# Designing a minibinder against a carrier domain-containing protein

Our target was a carrier domain-containing protein from Gammaproteobacteria.

Target sequence: MAYQTNIDKMIVLLSETLSIDADQLSAETLLLGNLPEFDSMAIVSILMQIEESFAIEISDDELTGEIFESVTTLTEFVEVQQAATAI

Starting binder sequence: SRYSRRERRRKLRIALSLIKNGGFESKKFYIQFFELIYQVVGADIPGGEEIYEKSLKELEKMSADEIAEFLIELLEELLEELEEEQ

Here is the predicted structure of the unmutated complex.
């Protein structure tokens, strides 16, 4: 339940930030290097929106390109950050 | 200005971290990070657009590794300046 809810939330966030129809995105969608809209400027915007929408603070040491492989990898990264921030 | 000081600091720190930590070893992405830096800090500086365009022409001649080193040094300097106001 929580995992699918976070996936759905991530898809909405990506759709709005990248101006892509949410119907074109799924958990399996590849991002970095596979989606032209997923450029350096979009990535910075997405990370700031993630911190706000998921109420987390991402440590600088954890910001690598690897977290942006897919919608799933990005969502799993967020879930790890949520567990670390749990208040 | 377009961005608050806090927004500028966070954007530049994210960019710095992404370049330093890896996973973006692409000249295209590094040049896009340079454009981000211009929009975040350089667009409000008198003469900033001319400096940006001239620098961009030089960066396009450089290797991805050379651009990354340049951006890291630039970002560290800019972040130091932004932190001094506290």
């Amino acid at each position: 339940m929580a995992y699918q809810t976070n996936i759905d939330k991530m898809i909405v966030l990506l759709s709005e930030t990248l101006s892509i129809d949410a119907d074109q995105l799924s958990a399996e969608t590849l991002l970095l290097g596979n989606l032209p809209e997923f450029d350096s400027m979009a990535i910075v915007s997405i990370l700031m929106q993630i911190e706000e929408s998921f109420a987390i603070e991402i440590s600088d040491d954890e910001l690598t390109g690897e977290i942006f492989e897919s919608v799933t990898t990005l969502t799993e990264f967020v879930e790890v950050q949520q567990a670390a921030t749990a208040i | 200005s377009r961005y608050s000081r806090r927004e500028r600091r966070r954007k530049l720190r994210i960019a710095l971290s992404l370049i330093k930590n890896g996973g973006f070893e692409s000249k295209k992405f590094y040049i896009q990070f340079f454009e981000l830096i211009y929009q975040v800090v350089g667009a409000d500086i008198p003469g900033g657009e001319e400096i940006y365009e001239k620098s961009l022409k030089e960066l396009e001649k450089m290797s991805a590794d050379e651009i990354a080193e340049f951006l890291i040094e630039l970002l560290e300097e800019l972040l130091e300046e932004l932190e001094e106001e506290q």

All structures and binding effects here were predicted by a model, and none was measured in an experiment.

## 1. R10K+L18I+L36H

We began with mutations in the binder's first two helices. Its Arg10 formed salt bridges with target Glu51 and Asp60, Leu18 rested on target Leu63 and Thr64, and Leu36 covered target Met41 and Val44.

With these mutations, predicted binding came out far weaker than for the parent, our starting design, which we kept. The model could not place the variant reliably. A polar histidine may have suited that greasy patch poorly, but no contacts were available to check this.

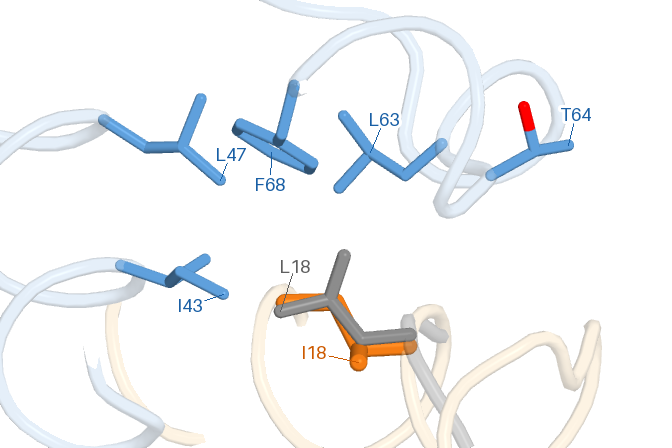
L18I near target Ile43, Leu63 and Phe68, with the old side chain gray, the new one orange and target residues blue. Each close-up shows one of several predicted models, with close polar atoms joined by dashes; only those that persist from model to model count as bonds in the text.

## 2. L18W+F24M+F33Q

Here binder Leu18, beside target Leu63, changed along with two phenylalanines. Phe24, in the loop between the helices, nestled among target Leu32, Ile43, Gly65 and Phe68, while Phe33, on helix 2, met target Ser40.

Our model suggested that this combination greatly hindered recognition, so the parent stayed. No trustworthy complex emerged. Crowding by tryptophan and the loss of two rings were both plausible causes.

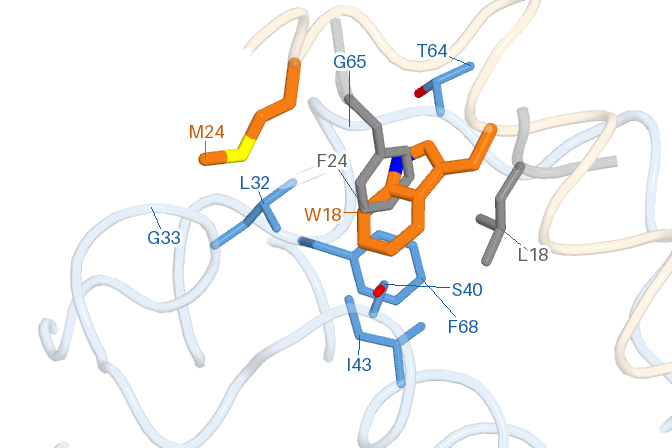
L18W and F24M with target Leu32, Ile43, Thr64 and Phe68.

## 3. K11T+N21V+F24L

The binder was next altered at Lys11, which lay across target Val44 and Met48; at Asn21, which hydrogen-bonded to the target backbone at Asp60 and Leu63; and at Phe24, next to target Leu32.

Its predicted grip was thereby loosened severely, and we kept the parent. The binding arrangement was uncertain. Threonine and valine both branch close to the backbone, which may have unsettled helix 1.

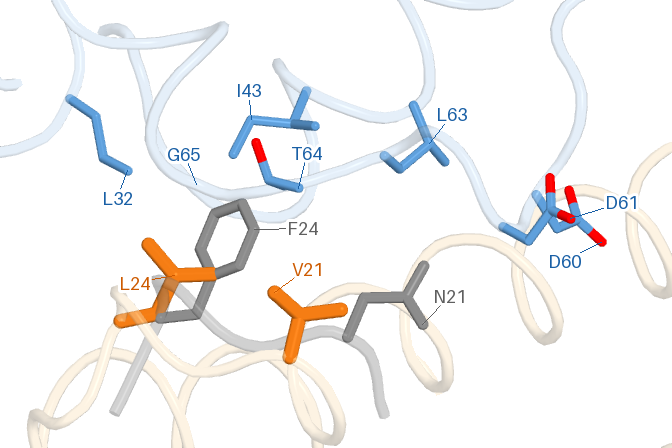
N21V and F24L with target Leu32, Ile43, Asp60 and Leu63.

## 4. L18R+N21D+F24M

This variant replaced binder Leu18, Asn21 and Phe24, which together lined the target's stretch from Leu63 to Phe68.

The direction for computed binding was steeply downward, and the parent remained. Without a dependable structure, we could only infer that placing two charges beside a largely nonpolar surface carried a cost, since charged groups give up their water reluctantly.

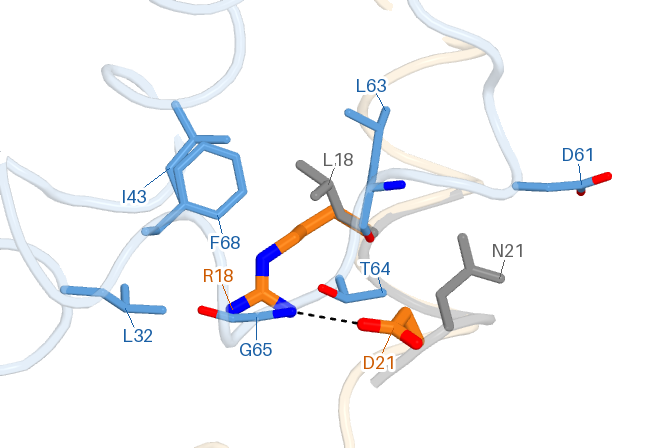
N21D and L18R with target Asp61, Leu63, Thr64 and Phe68.

## 5. R10M+R13M+F33Y

On helix 1, binder Arg10 and Arg13 both paired with target Asp60, and Arg10 also reached target Glu51. Binder Phe33 leaned on target Ser40.

In the prediction, this variant engaged the target far less strongly than the parent did, and it was dropped. It had no convincing docked position. Removing both positive charges opposite an acidic patch was a possible cause, although the tyrosine's effect could not be separated out.

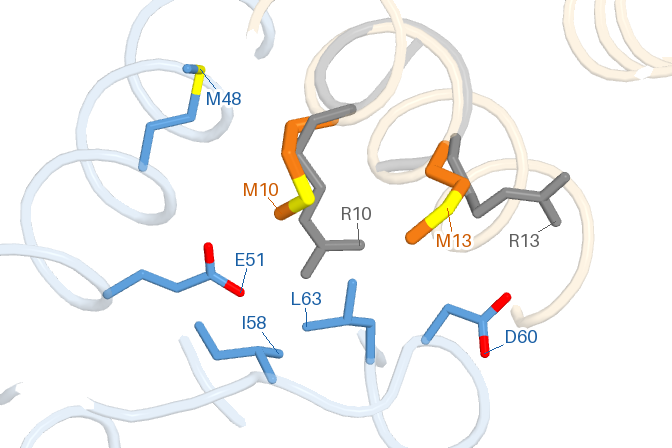
R10M and R13M with target Met48, Glu51 and Asp60.

## 6. F24D+F33N+Q39Y

Binder Phe24 sat in the hydrophobic patch around target Leu32 and Phe68. Along helix 2, Phe33 touched target Ser40, and Gln39 touched target Met41.

With all three replaced, modelled binding came out far weaker than for the parent, which stayed. Asp24 reached only target Leu32, Asn33 hardly met Ser40, and Tyr39 kept the Met41 contact. Exchanging two large rings for small polar groups probably left too much surface uncovered.

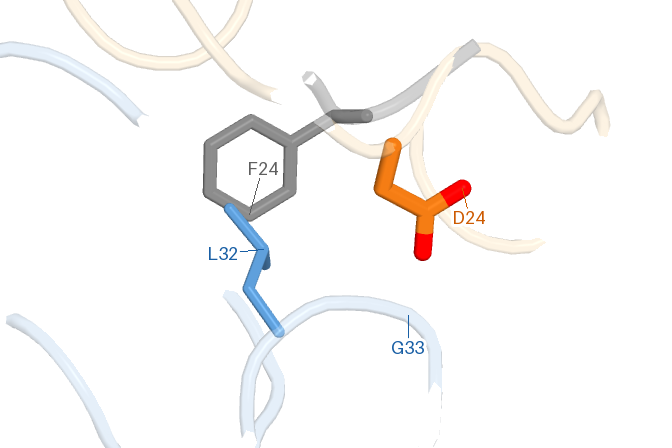
F24D near target Leu32 and Gly33, with the old binder laid onto the new pose.

## 7. I14V+F24Y+F29L

Binder Ile14, in helix 1, fitted against target Val44, Leu47 and Leu63. Phe24 and Phe29 shared target Leu32, and Phe29, on helix 2, also covered target Asp39 and Ser40.

Our model suggested that these mutations badly hindered recognition, so none was kept. Val14 retained its partners, but Tyr24 held only target Gly65 and Leu29 only target Leu32. The damage therefore seemed to lie at the aromatic positions, though neither was tested alone.

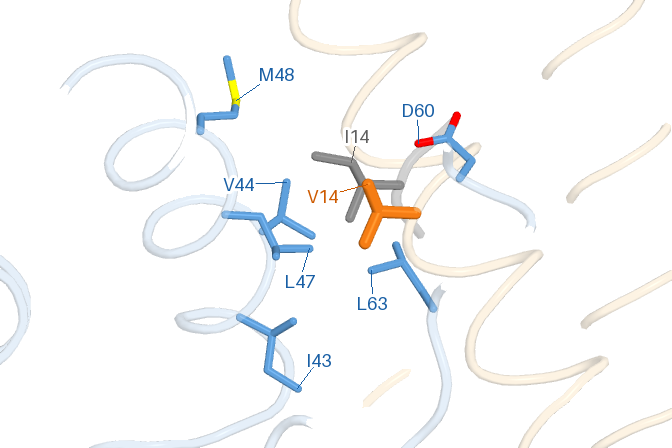
I14V with target Val44, Leu47 and Leu63.

## 8. I31L+F33L+E35Y

This time the binder was altered only along helix 2. Ile31 had no lasting target contact, Phe33 met target Ser40, and Glu35 grazed target Met41.

Its predicted grip was kept about as it was, and the parent stayed. Leu33 still met Ser40, and Tyr35 settled against Met41, while helix 1 lost some packing on target Leu63. Position 33 apparently did not require a ring in this setting.

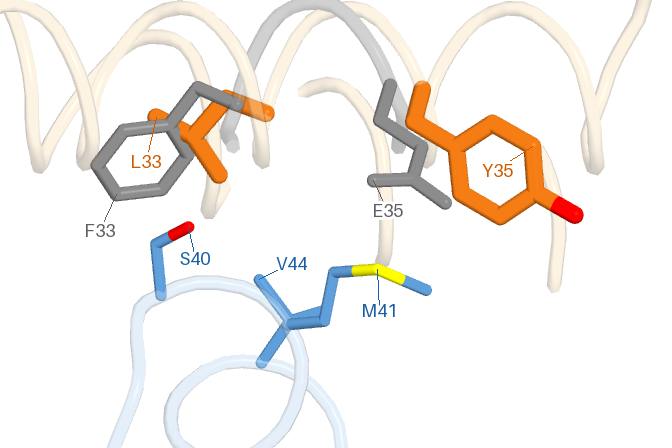
F33L and E35Y with target Ser40, Met41 and Val44.

## 9. I14R+S17A+A43E

Binder Ile14 faced target Val44, Leu47 and Leu63, and Ser17 touched target Asp60 and Leu63. The binder's loop residue Ala43 had no regular partner.

Computed binding moved downward, so we retained the parent. Arg14 formed salt bridges with target Glu51 and Asp60 and bonded to the Ile58 backbone, but binder Arg10 lost its own links to Asp60 and Ile58. The new arginine seemed mostly to take over its neighbor's partners while giving up Val44.

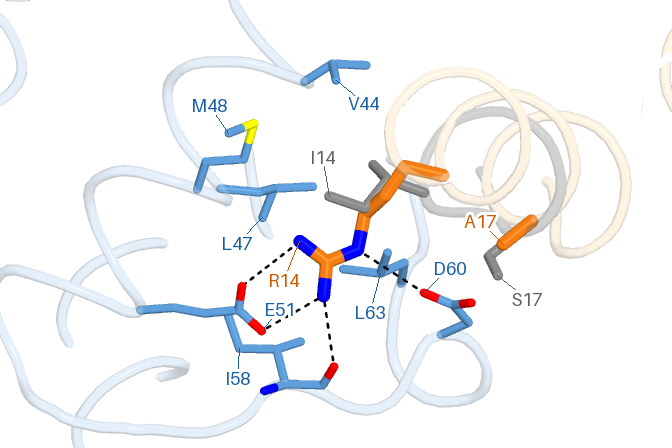
I14R and S17A with target Leu47, Glu51, Ile58 and Asp60.

## 10. E7L+N21L+E35D

Binder Glu7 and Glu35 only brushed target Met48 and Met41, respectively, whereas Asn21 bonded to the target backbone at Asp60 and Leu63.

This variant was predicted to engage the target far less strongly than the parent, and was set aside. Leu7 gained packing on Met48, but Leu21 kept only target Thr64, and much of helix 1 lost touch with Leu63. Leucine may have removed the hydrogen bonds without offering a useful substitute.

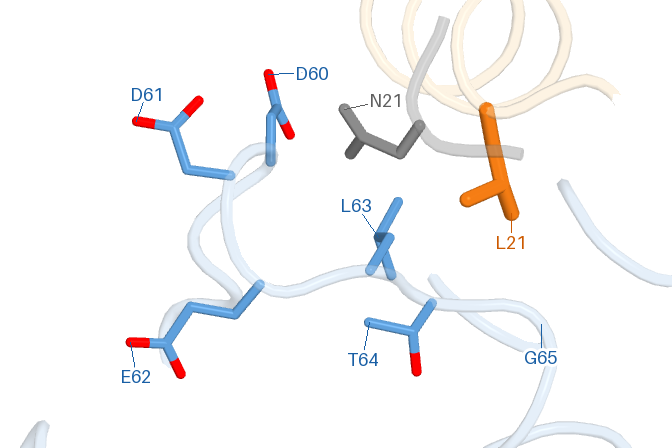
N21L with target Asp60, Leu63 and Thr64.

## 11. R13A+N21T+E35R

Here binder Arg13 was paired with target Asp60, Asn21 held the nearby target backbone, and Glu35 skimmed target Met41.

With these mutations, predicted binding came out weaker, and the parent stood. Ala13 lost the salt bridge, and Thr21 kept only the bond to target Leu63. Arg35 reached Met41 as binder Leu36 let go of it. The thinner polar network around Asp60 was a plausible explanation.

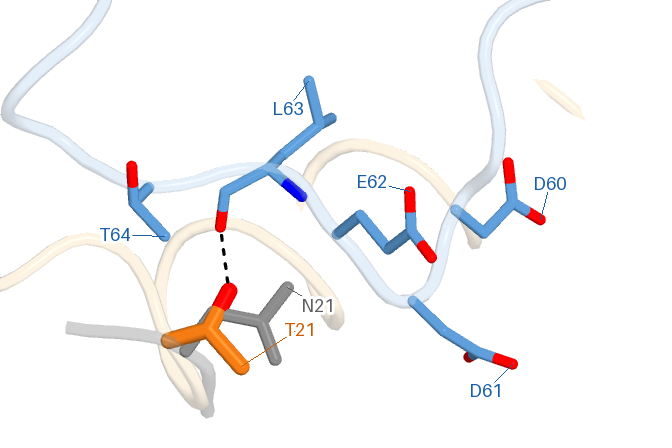
N21T with target Asp60, Asp61 and Leu63.

## 12. L18T+N21F+Q32H

Binder Leu18 and Asn21 both lay against target Leu63 and Thr64. On helix 2, Gln32 hydrogen-bonded to the side chain and backbone of target Ser40.

Our model suggested that the combination greatly hindered recognition, and we discarded it. No reliable complex was found. A small polar residue at position 18 might have left the hydrophobic center poorly filled, but the cause remained open.

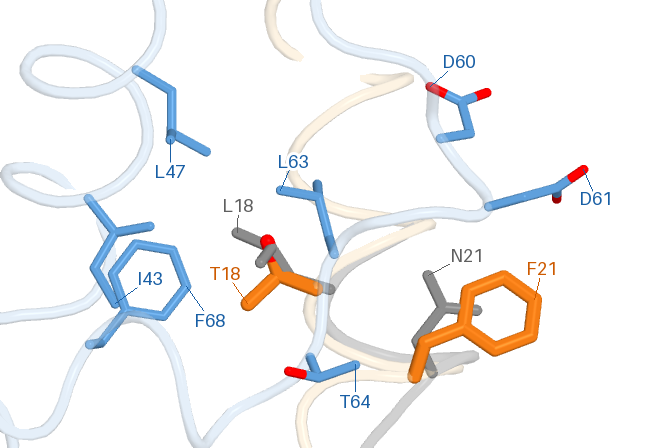
N21F and L18T with target Ile43, Asp60, Leu63 and Phe68.

## 13. S17H+F29R+Q39W

The binder was altered at Ser17, beside target Asp60 and Leu63; at Phe29, over target Leu32, Asp39 and Ser40; and at Gln39, against target Met41.

Its modelled grip was thereby loosened, so the parent continued. His17 and Trp39 preserved the earlier contacts, while Arg29 exchanged all of its predecessor's for a hydrogen bond to the backbone of target Phe38. That bond probably did not repay the lost ring packing.

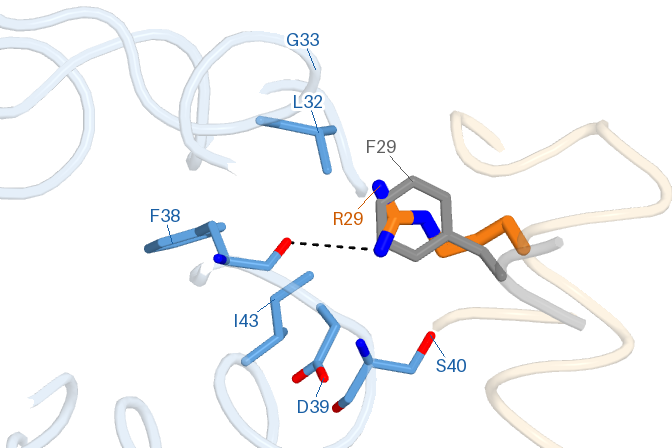
F29R with target Leu32, Phe38, Asp39 and Ser40.

## 14. L18F+F24L+F29I

These exchanges were all hydrophobic. Binder Leu18 had touched target Leu63 and Thr64, while Phe24 and Phe29 spread over the target surface around Leu32.

The variant was computed to engage the target less strongly than the parent, and was not kept. Phe18 reached further, adding target Ile43, Leu47, Gly65 and Phe68, but Leu24 and Ile29 packed only against Leu32. Binder Gln32 also lost a bond to target Ser40. Those losses may have outweighed the better-filled center.

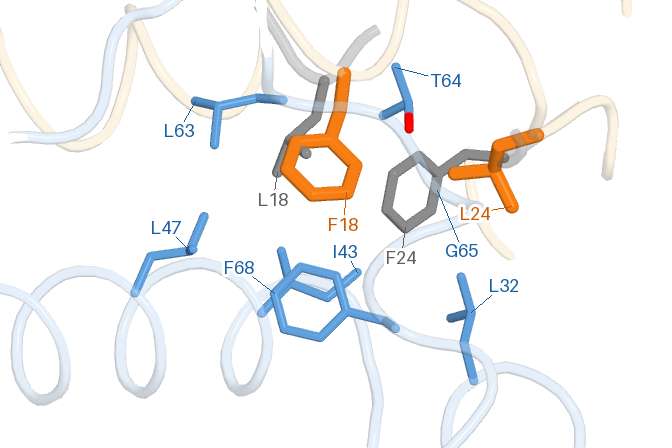
L18F and F24L with target Leu32, Ile43, Leu47 and Phe68.

## 15. K11R+N21Y+Q32G

Binder Lys11 lay over target Val44 and Met48. Asn21 bonded to the target backbone at Asp60 and Leu63, and Gln32 to target Ser40.

The direction for predicted binding was upward, and this variant became the parent. Arg11 kept the packing and added a hydrogen bond to target Ser45. Tyr21 lay against target Asp60 and Asp61, while Gly32 scarcely touched the target. Arginine's reach and tyrosine's broad face may have compensated for the lost hydrogen bonds, though no single mutation could be credited.

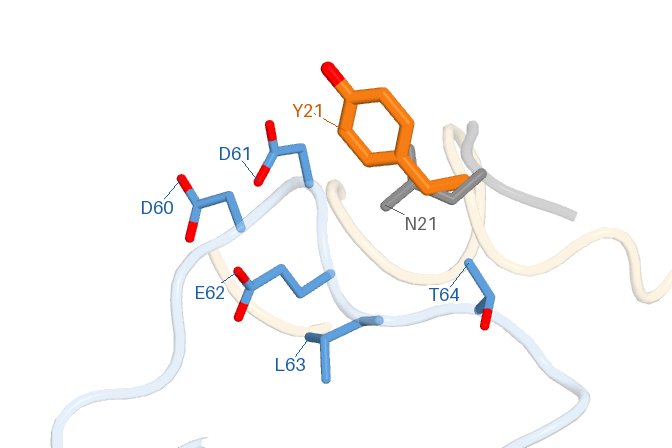
N21Y with target Asp60, Asp61 and Leu63.

## 16. S17A+S26E+E35H

In the new parent, Ser17 touched target Asp60, Glu35 rested on target Met41, and the loop's Ser26 made no persistent contact.

With these mutations, predicted binding came out stronger, and all three were carried forward. Ala17 and His35 kept the same partners, and Glu26 found none. Binder Gly22 gained a backbone hydrogen bond to target Leu63, although Phe24 and Phe29 lost some packing. The contacts offered no clear explanation; alanine's preference for helices may have helped.

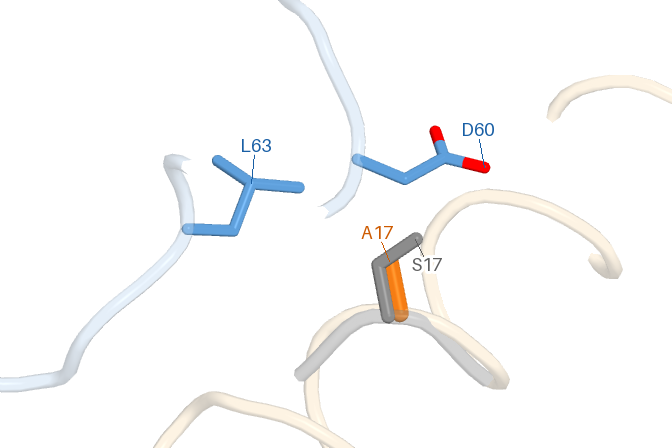
S17A with target Asp60 and Leu63.

## 17. R11L+Y21S+F29Y

Binder Arg11 now bonded to target Ser45, Tyr21 covered target Asp60 and Asp61, and Phe29 met target Leu32.

Our model suggested that replacing them sharply hindered recognition, so the parent stayed. Leu11 lost the Ser45 bond, Ser21 made only glancing contact, and binder Gly22 lost its backbone bonds to target Leu63 and Gly65. A new bond from Tyr29 to the backbone of target Gly33 apparently could not offset all this.

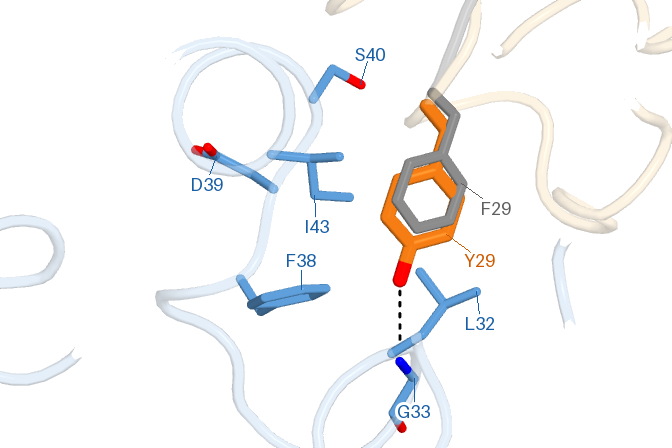
F29Y with target Leu32, Gly33 and Ser40.

## 18. R13Q+Y21N+G32D

The binder was altered at Arg13, by now without a stable partner; at Tyr21, on target Asp60 and Asp61; and at Gly32, just within reach of target Ser40 and Met41.

Its predicted grip was thereby loosened greatly, and we kept the parent. Asn21 bonded to the Asp60 backbone again, but binder Gly22 lost its bond to target Leu63, and His35 left Met41. Losing the ring, or adding an acid near an already acidic target, could have been responsible.

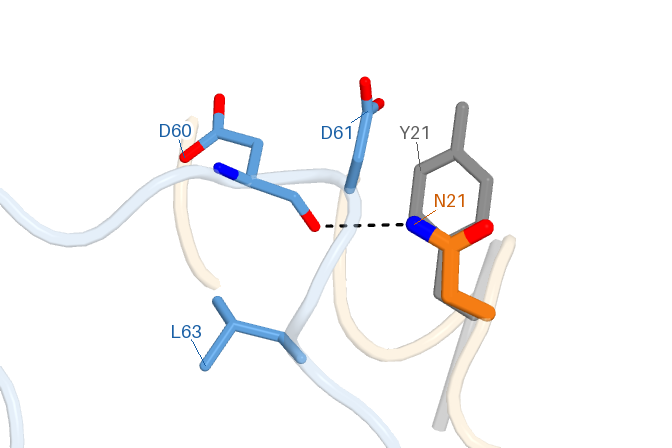
Y21N with target Asp60, Asp61 and Leu63.

## 19. R10Y+G22I+F24L

Binder Arg10 touched target Met48 and formed salt bridges with Glu51 and Asp60. In the loop, Gly22 bonded to the target backbone, and Phe24 met target Leu32 and Ile43.

Computed binding showed essentially no movement, and the parent remained. Tyr10 packed against and hydrogen-bonded to Met48 and Glu51. Ile22 preserved the backbone bonds and reached target Leu32 and Phe68, while Leu24 kept only Leu32. The new contacts seemed to balance those surrendered.

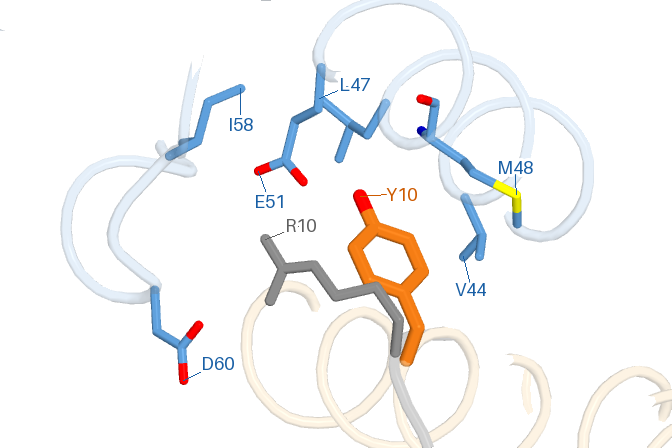
R10Y with target Met48, Glu51 and Asp60.

## What this target wanted from a binder

The best design was variant 16, carrying K11R+S17A+N21Y+S26E+Q32G+E35H. It was predicted to bind far better than the starting design, with a confidently modelled interface.

Final binder sequence: SRYSRRERRRRLRIALALIKYGGFEEKKFYIGFFHLIYQVVGADIPGGEEIYEKSLKELEKMSADEIAEFLIELLEELLEELEEEQ

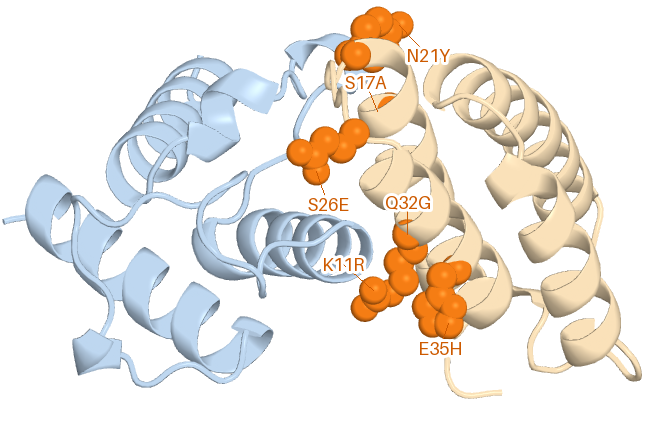
The whole final complex, with the target pale blue, the binder pale orange and side chains that differ from the start as orange spheres.

The predictions favored a hydrophobic center, with binder Ile14 on target Val44, Leu47 and Met48, and Leu18 on target Ile43, Leu47, Leu63 and Phe68. Binder Phe24 and Phe29 covered target Leu32. Along helix 2, Phe33 met target Ser40, where leucine also seemed acceptable, and His35, Leu36 and Gln39 gathered around target Met41.

Around that center, they favored binder Arg11 reaching target Ser45, a small Ala17 beside target Asp60, and Tyr21 across target Asp60 and Asp61. Position 10 suited a large side chain able to bond with target Glu51, and the backbone at position 22 paired with target Leu63 and Gly65.

The predictions disfavored variants with charged or polar residues at binder positions 14, 18, 24 or 29, and those that gave up Tyr21. Replacing Phe24 was tolerated only in a variant where Ile22 supplied nearby packing. Because mutations always came in groups, these preferences remained inferences, but they pointed toward preserving hydrophobic coverage and adding polar contacts at its rim.